The surface that the binder covered on DivK, the polar-differentiation response regulator from Herbaspirillum, had a mixed character. One helix presented a row of acidic side chains, while its leucines and isoleucine joined a neighboring loop and the C-terminal helix to form a hydrophobic patch. The starting design, a 73-residue minibinder, met this surface mainly through its second helix and the loop before it. Nothing was measured in the laboratory: all structures and effects on binding were computed predictions.

Target sequence: MDSLPARSGGAGKEDENVASKGKDKTVLVVEDHEDSRELLCEILEHSGLSVIAAANGIEAIERMQSQVPSVVLTDMSMPRMDGIELARYIKSHDRYGHIPVALISANLPAASAHFPEISAFLLKPCSVDHLLSTVAQLLR

Starting binder sequence: PSEQVREVQRQIENPLVINDPDMDRELIRLFIRAFRALREFEELDRKGADEERKEELYREIKRLIAEIRRRQQ

This is the structural model for those sequences.
Amino acid sequence: MDSLPARSGGAGKEDENVASKGKDKTVLVVEDHEDSRELLCEILEHSGLSVIAAANGIEAIERMQSQVPSVVLTDMSMPRMDGIELARYIKSHDRYGHIPVALISANLPAASAHFPEISAFLLKPCSVDHLLSTVAQLLR
Amino acid sequence: PSEQVREVQRQIENPLVINDPDMDRELIRLFIRAFRALREFEELDRKGADEERKEELYREIKRLIAEIRRRQQ
Repeated sequence: MDSLPARSGGAGKEDENVASKGKDKTVLVVEDHEDSRELLCEILEHSGLSVIAAANGIEAIERMQSQVPSVVLTDMSMPRMDGIELARYIKSHDRYGHIPVALISANLPAASAHFPEISAFLLKPCSVDHLLSTVAQLLR
Repeated sequence: PSEQVREVQRQIENPLVINDPDMDRELIRLFIRAFRALREFEELDRKGADEERKEELYREIKRLIAEIRRRQQ
């Protein structure tokens, strides 16, 4: 009856082990599209991470006041406060400045663009494995 | 039960998933349904309970994966 978690050979095995080995790691997902936000939450929760969600940068800041995440995963294009503005707020904040921010975008920034507030860029379309390995690296 | 779980996990995790939501909302919803069904399947498998419900979930997940693949072609 307990053979489920003993399976070896999964590509994301190390990521699940890190998340499950006694750390309550929380990812804040910031995405304005409801279905996309729900899918990201399902993927991350399935990998064993705790997830909090926000529909925009303002709501993301409100969520962080209640529960400080270990990683922020944000879409680039959002109304009111985009992903770059959110990352700048986080990086400049005394309490949150250590939190890595991953930006998910349909377009890579131009080679001349410089965003030191962004810890990782994920180009859409993005596989589940790539998303999870990036988050795992940032949670290190 | 573990072999079934891992096979289903591989079929869901390997396809390209994270797209612009404006491109195919139905594809996104199919993935959500598949992950939710997988979560329930995994929980029942871990508890060793309700083999009939597990079989229903397995069949549903396979149908969802097949539809996802058709839409991605």

Along the binder's second helix, Arg25, Arg29, Arg36 and Arg39 formed salt bridges with the acidic row, while Ile28, Phe31, Ile32 and Phe35 gathered around target Leu39. From the binder's loop, Ile18 reached into the hydrophobic patch. Each step mutated the best design so far, called the baseline, and was judged against it.

The first step, N19H, changed a binder loop asparagine that only grazed target Lys124 and Pro125. Against the target, N19H made for an essentially unchanged binder in the prediction, and it was not kept. Histidine brushed the same residues, suggesting that its ring found little to engage. Binder Arg25 lost its salt bridge to target Asp35 without evident cost.

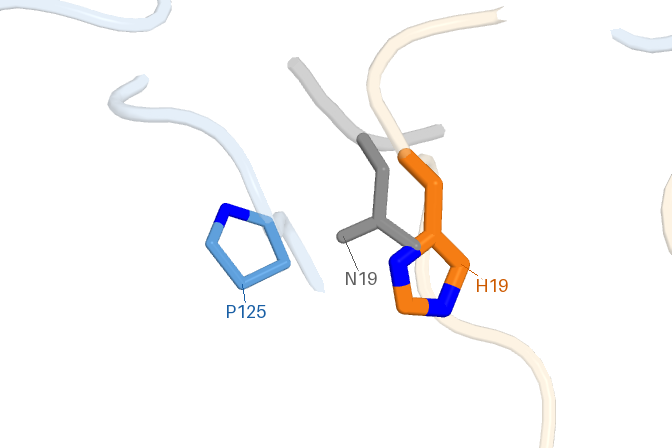
N19H is shown beside target Pro125, with the old side chain gray, the new one orange and the target blue. Dashes in these pictures mark polar contacts in a single prediction; only those that persist from model to model count as bonds in the text.

Step 2 was V5I+R36V+R39Y. Binder Val5 had no steady contact, whereas Arg36 paired with target Glu38 and Glu42, and Arg39 with target Glu42 and Glu45. What the variant did to predicted binding was reduce it sharply. It could not be placed reliably on the target. Removing positive charges opposite the glutamates was a plausible cause, although no mutation was isolated.

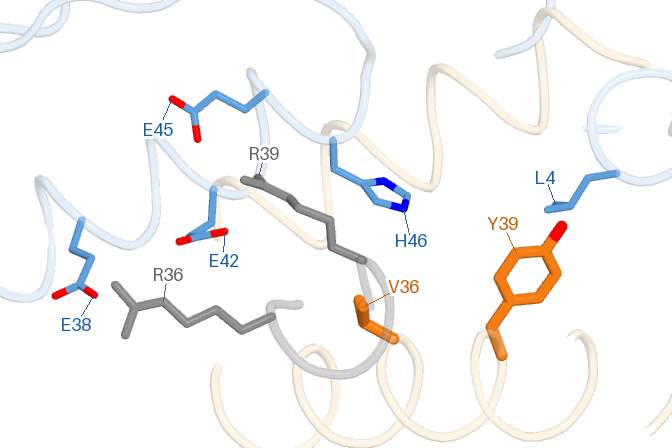
R39Y and R36V are laid onto the earlier design's pose, with target Leu4, Glu38, Glu42, Glu45 and His46.

Step 3, I32K, replaced a binder isoleucine that rested against target Asp35, Glu38 and Leu39. I32K appeared detrimental to modelled binding, and no dependable arrangement of the complex emerged. Despite the acids nearby, this position probably needed a hydrophobic side chain to cover target Leu39.

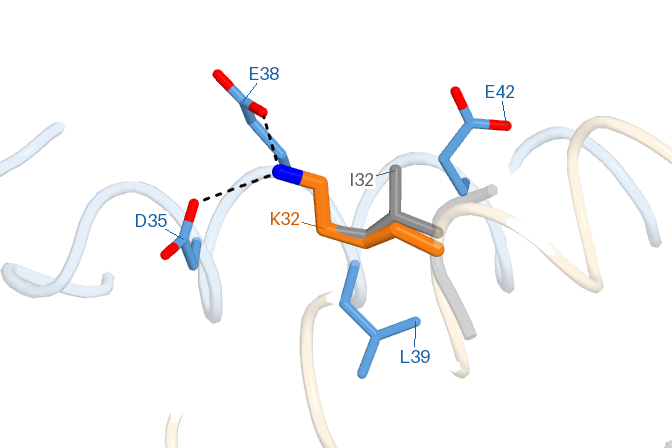
I32K is shown with target Asp35, Glu38, Leu39 and Glu42.

Step 4, I32R, put arginine in place of the same isoleucine. For this variant, predicted affinity fell relative to the baseline. Its placement was again uncertain, consistent with a long, charged side chain being a poor substitute for a compact, nonpolar one.

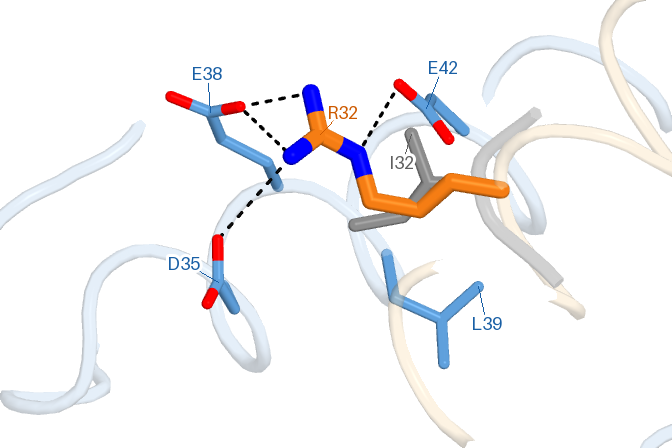
I32R is shown with target Asp35, Glu38, Leu39 and Glu42.

Step 5 was V17A+I18V+R46K. Binder Val17 skimmed target Cys126, and binder Arg46 had no lasting contact. Ile18 lay against target Ile43, Cys126 and Leu131, sharing a backbone hydrogen bond with that cysteine. The modelled bond with the target was about as strong as before, so the starting design remained the baseline. The binder shifted, bringing Ala17 onto target Pro125 and leaving Val18 disengaged. New contacts may have compensated: binder Pro15 met target Ile43 and Val128, and binder Leu16 met target Leu40.

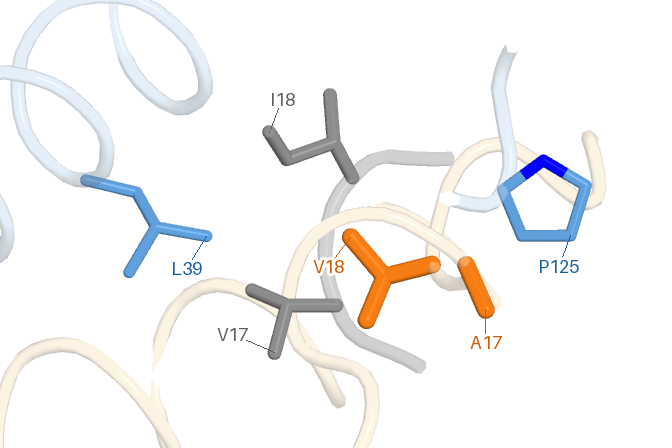
I18V and V17A are shown with target Leu39 and Pro125, the old binder laid onto the new pose.

Step 6, E43R, reversed the charge of a residue in the binder's second helix that had no steady target contact. The mutation made for a far better predicted binder and became the baseline. Arg43 made no steady contact either, so direct interactions did not explain the gain. Elsewhere, binder Leu16, Ile18 and Asn19 settled against target Leu39, Val128 and Lys124, respectively, while binder Pro21 left target His33 and binder Glu42 lost its hydrogen bond to target His46. A more positive helix may have suited the acidic surface at a distance.

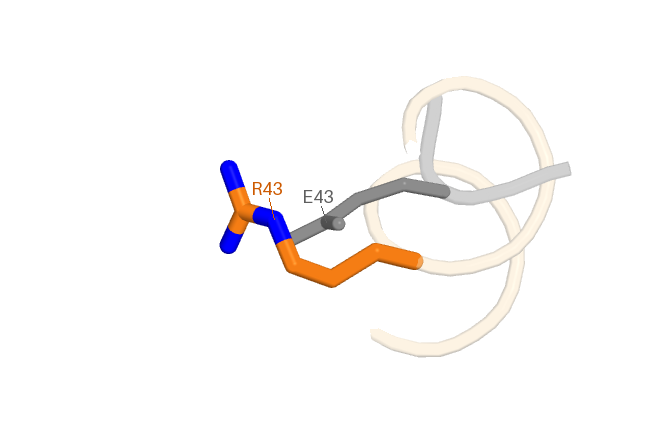
E43R is shown with no target residue near enough to be drawn.

Step 7 was D22E+I32K+R43E. Of these binder positions, only Ile32 had steady contacts, with target Glu38 and Leu39. The effect on computed binding was to reduce it greatly. Lys32 formed salt bridges with target Asp35 and Glu38, and Glu22 grazed target His33, but binder Leu16 came away from target Leu39 and Ile43. The new ion pairs apparently could not rescue a variant that both undid E43R and repeated an unfavorable mutation.

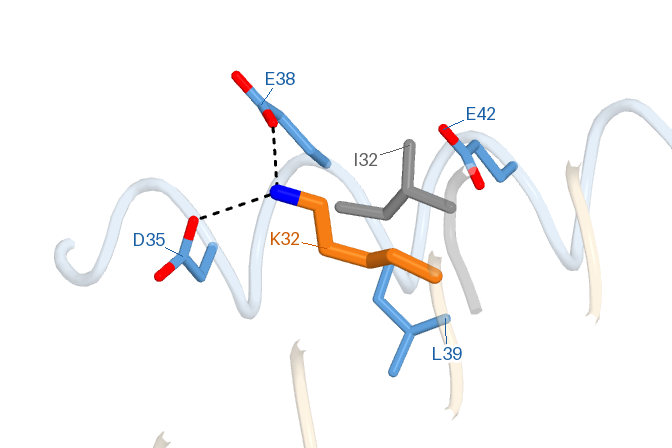
I32K is shown among target Asp35, Glu38, Leu39 and Glu42.

Step 8 was I18T+R25K+F35H. Binder Ile18 occupied the hydrophobic patch, Arg25 paired with target Asp35, and Phe35 lay across target Leu39, Glu42, Ile43 and His46. The combination appeared highly detrimental to predicted binding and yielded no trustworthy complex. Making two hydrophobic positions more polar was the likely cause, though the individual effects could not be separated.

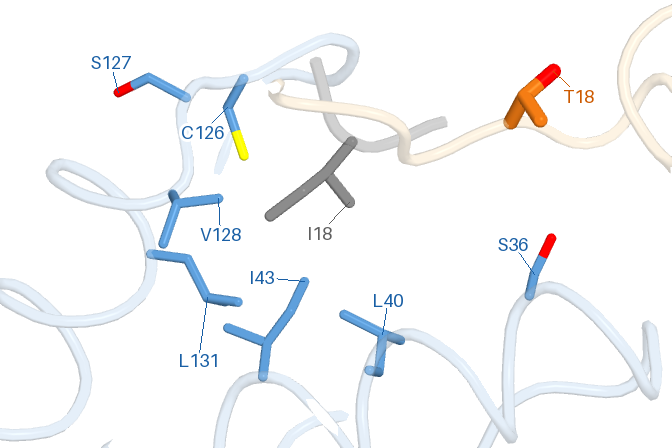
I18T is laid onto the earlier design's pose, with target Ser36, Leu40, Ile43, Cys126, Ser127, Val128 and Leu131.

Step 9, I32M, changed the binder isoleucine touching target Glu38 and Leu39. Expected affinity fell steeply relative to the baseline, and the binder's position became uncertain. Since methionine is nonpolar, hydrophobicity alone seemed insufficient. Like lysine and arginine, it is long and flexible, which suggested that isoleucine's compact, branched shape mattered.

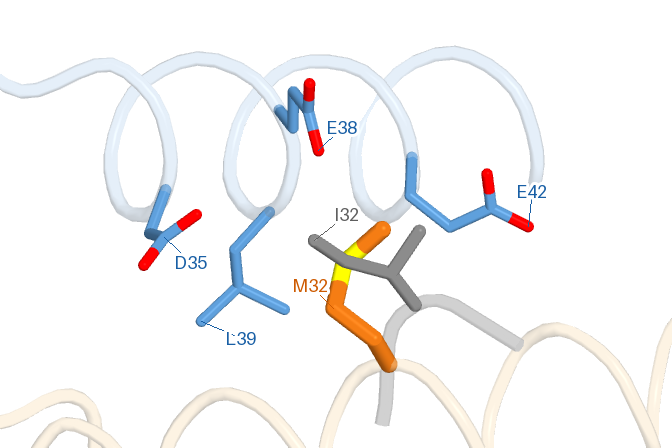
I32M is shown with target Asp35, Glu38, Leu39 and Glu42.

Step 10, N19G, removed a binder side chain that now leaned on target Lys124. In this variant, the predicted bond with the target was much stronger than in the baseline, and the mutation was carried forward. Gly19 only brushed target Lys124 and Pro125, so the contacts offered no explanation. Glycine may have allowed a loop conformation less accessible to asparagine or histidine.

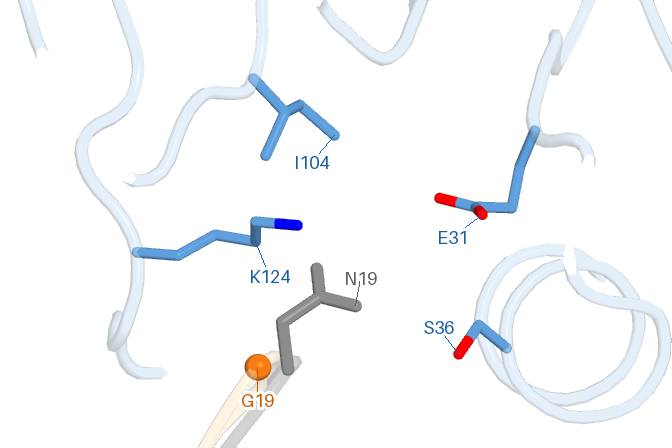
N19G is shown with target Glu31, Ser36, Ile104 and Lys124.

Step 11, V17G, removed the binder valine resting on target Pro125. It made for an unchanged binder by prediction and was not adopted. Gly17 made glancing contact with target Pro125 and Cys126, while binder Asp20 settled against the proline, perhaps making up for the valine.

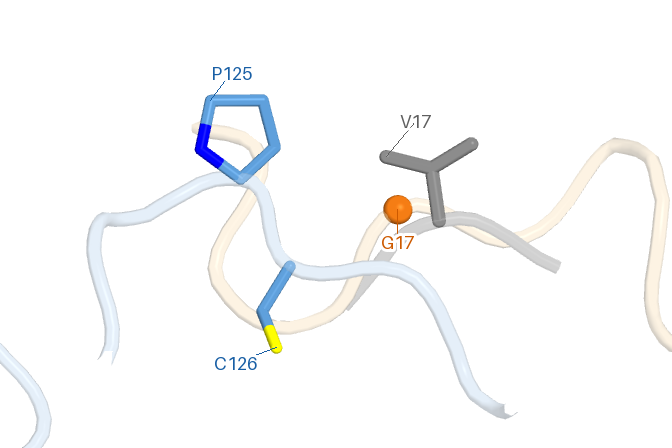
V17G is shown with target Pro125 and Cys126.

Step 12 was N14G+V17G+I18L. Binder Asn14 had no steady partner, Val17 touched target Pro125, and Ile18 touched target Ile43, Cys126, Val128 and Leu131. What the variant did to modelled binding was essentially nothing, and the baseline stood. Leu18 kept those contacts and the backbone hydrogen bond, and also reached target Leu39 and Leu40. Binder Leu16 lost target Ile43, however, and binder Phe35 lost target Glu42 and His46, so gains and losses may have cancelled.

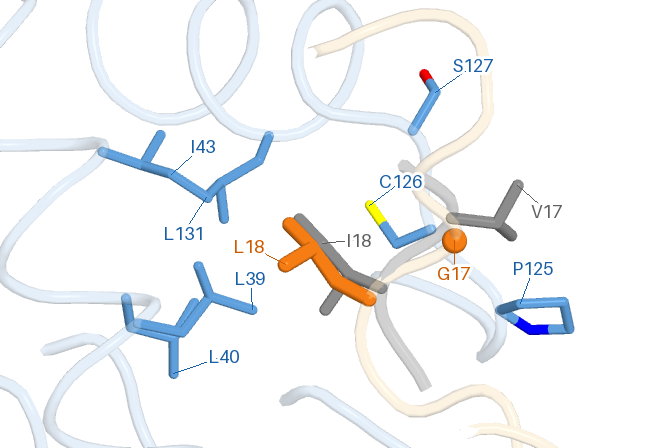
I18L and V17G are shown with target Leu39, Leu40, Ile43, Pro125, Cys126, Ser127 and Leu131.

Step 13 was E13Y+V17G+E42A. Binder Glu13 lay against target Val128 and Val17 against target Pro125, while binder Glu42 had no steady contact. The combination appeared beneficial to predicted binding and became the baseline. Tyr13 covered target Val128 and Leu132, binder Asp20 met target Pro125, and binder Phe31 met target Leu39. Tyrosine plausibly extended the hydrophobic interface while removing an acid that had started out near target Asp129. V17G alone had been neutral, but E13Y was not separated from E42A, which also removed a negative charge.

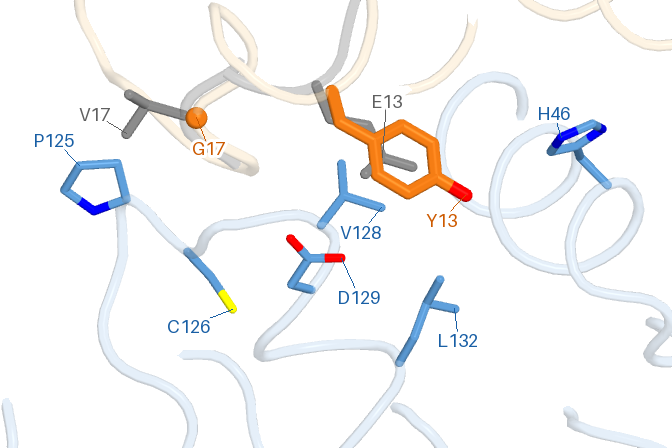
E13Y and V17G are shown with target His46, Pro125, Cys126, Val128, Asp129 and Leu132, the old binder laid onto the new pose.

Step 14 was Y13H+G17W+I18W. Binder Tyr13 covered target Val128 and Leu132, Gly17 skimmed the target's loop, and Ile18 sat in the hydrophobic patch. Computed affinity fell far below that of the baseline. His13 formed hydrogen bonds with target His46 and Asp129, Trp17 met target Val128, and Trp18 reached target Leu40 and Ile104 while keeping the backbone hydrogen bond. Binder Leu16, however, lost target Leu39, Ile43 and Val128. The bulky rings may have pried the loop out of its close fit.

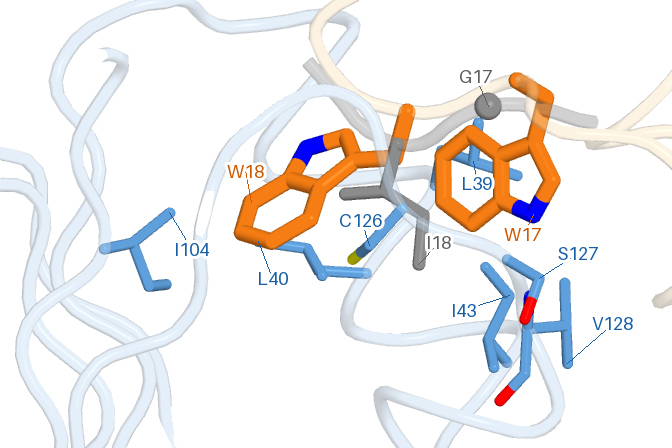
I18W and G17W are shown with target Leu39, Leu40, Ile43, Ile104, Cys126, Ser127 and Val128.

Step 15 was D20E+L38V+R39Q. In the binder, Asp20 touched target Pro125, Leu38 touched target His46, and Arg39 paired with target Glu42 and Glu45. What these mutations did to predicted binding was reduce it severely. No reliable complex resulted, so the cause remained unclear, though disturbing both ends of the interface at once may have contributed.

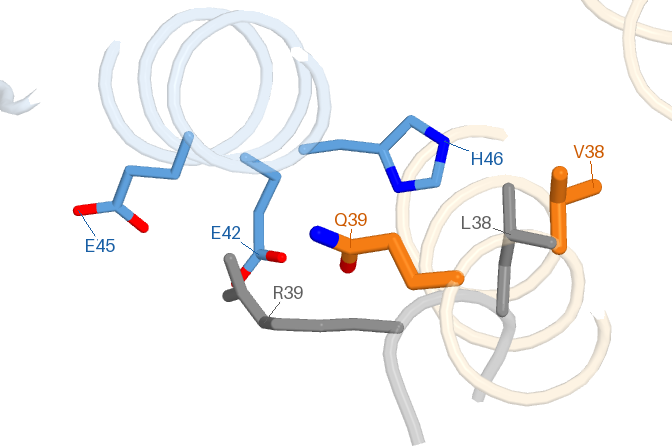
R39Q and L38V are shown with target Glu42, Glu45 and His46.

Step 16, I18V, shortened the binder side chain lying on target Ile43, Cys126, Val128 and Leu131. It made for a binder of about the same expected affinity, and isoleucine stayed. Val18 exchanged target Ile43 for Leu40 and preserved the backbone hydrogen bond, suggesting that the patch accepted aliphatic residues of similar size.

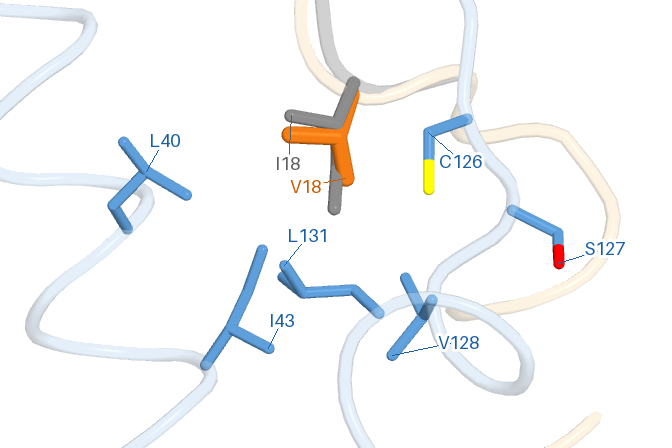
I18V is shown with target Leu40, Ile43, Cys126, Ser127, Val128 and Leu131.

Step 17, R39T, replaced the binder arginine bridging target Glu42 and Glu45. It did essentially nothing to computed binding and was not retained. Thr39 formed a hydrogen bond with target His46, and binder Leu16 lost target Ile43. The salt bridges thus seemed replaceable, so their loss alone was unlikely to explain steps 2 and 15.

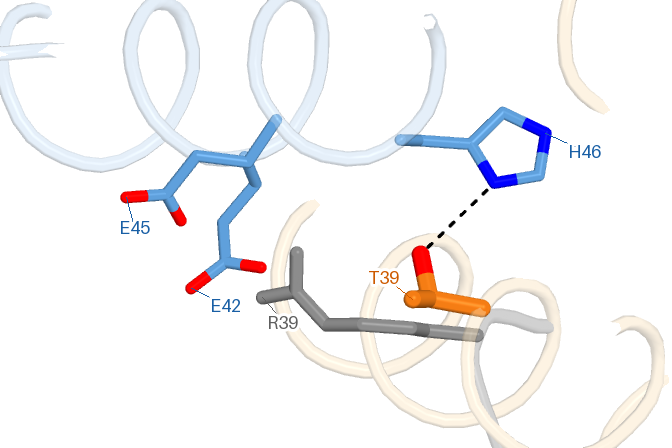
R39T is shown with target Glu42, Glu45 and His46.

Step 18, D20Y, changed the binder aspartate that rested on target Pro125. The mutation appeared strongly detrimental to predicted binding. Tyr20 scarcely reached the proline, and binder Ile18 lost target Ile43, Val128 and Leu131. The large ring, or the loss of aspartate, probably reshaped the loop and drew its anchor away from the patch.

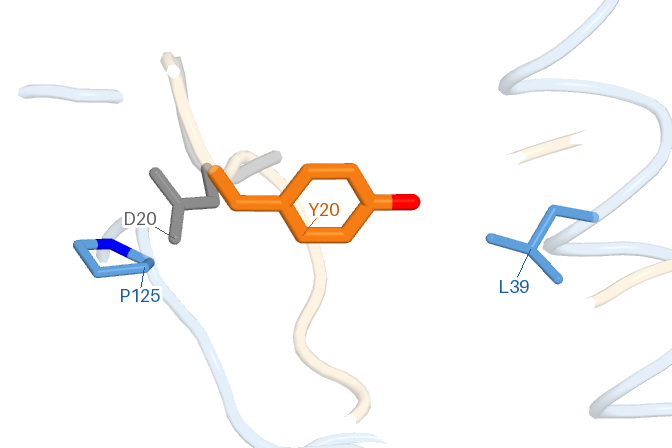
D20Y is shown with target Leu39 and Pro125.

The best design overall came from step 13. It carried E13Y+V17G+N19G+E42A+E43R and was predicted to bind far better than the starting design, with a confidently modelled interface.

Final binder sequence: PSEQVREVQRQIYNPLGIGDPDMDRELIRLFIRAFRALREFARLDRKGADEERKEELYREIKRLIAEIRRRQQ

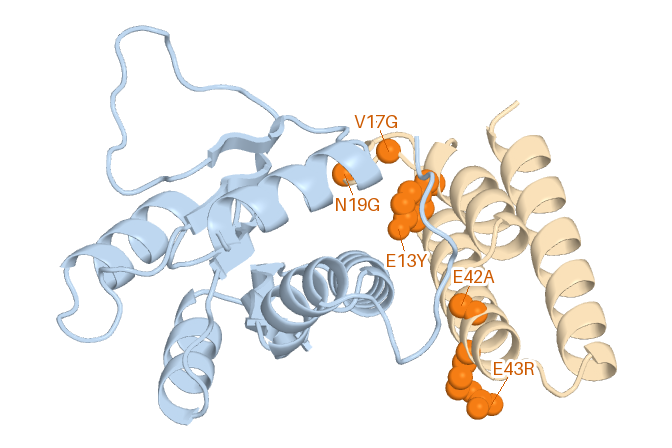
The final complex is shown with the target pale blue, the binder pale orange and the side chains that differ from the start as orange spheres.

Over the target's hydrophobic patch, the predictions favored a binder loop with Leu16 and a medium-sized aliphatic residue at position 18, its backbone hydrogen bonded to target Cys126. They preferred glycine at binder position 19 and aspartate over tyrosine at 20, and tolerated glycine at 17. Binder Tyr13, over target Val128 and Leu132, belonged to a favorable combination.

Along the target's acidic helix, the favored design kept Ile28, Phe31, Ile32 and Phe35 around target Leu39, bordered by binder Arg25, Arg29 and Arg36 in salt bridges. Binder Arg39 was replaceable, while arginine was preferred to glutamate at position 43 even without direct contact. The predictions disfavored long, flexible replacements for Ile32 and variants with bulky aromatics in the loop. They also disfavored combinations that removed Arg36 or made binder positions 18 and 35 polar.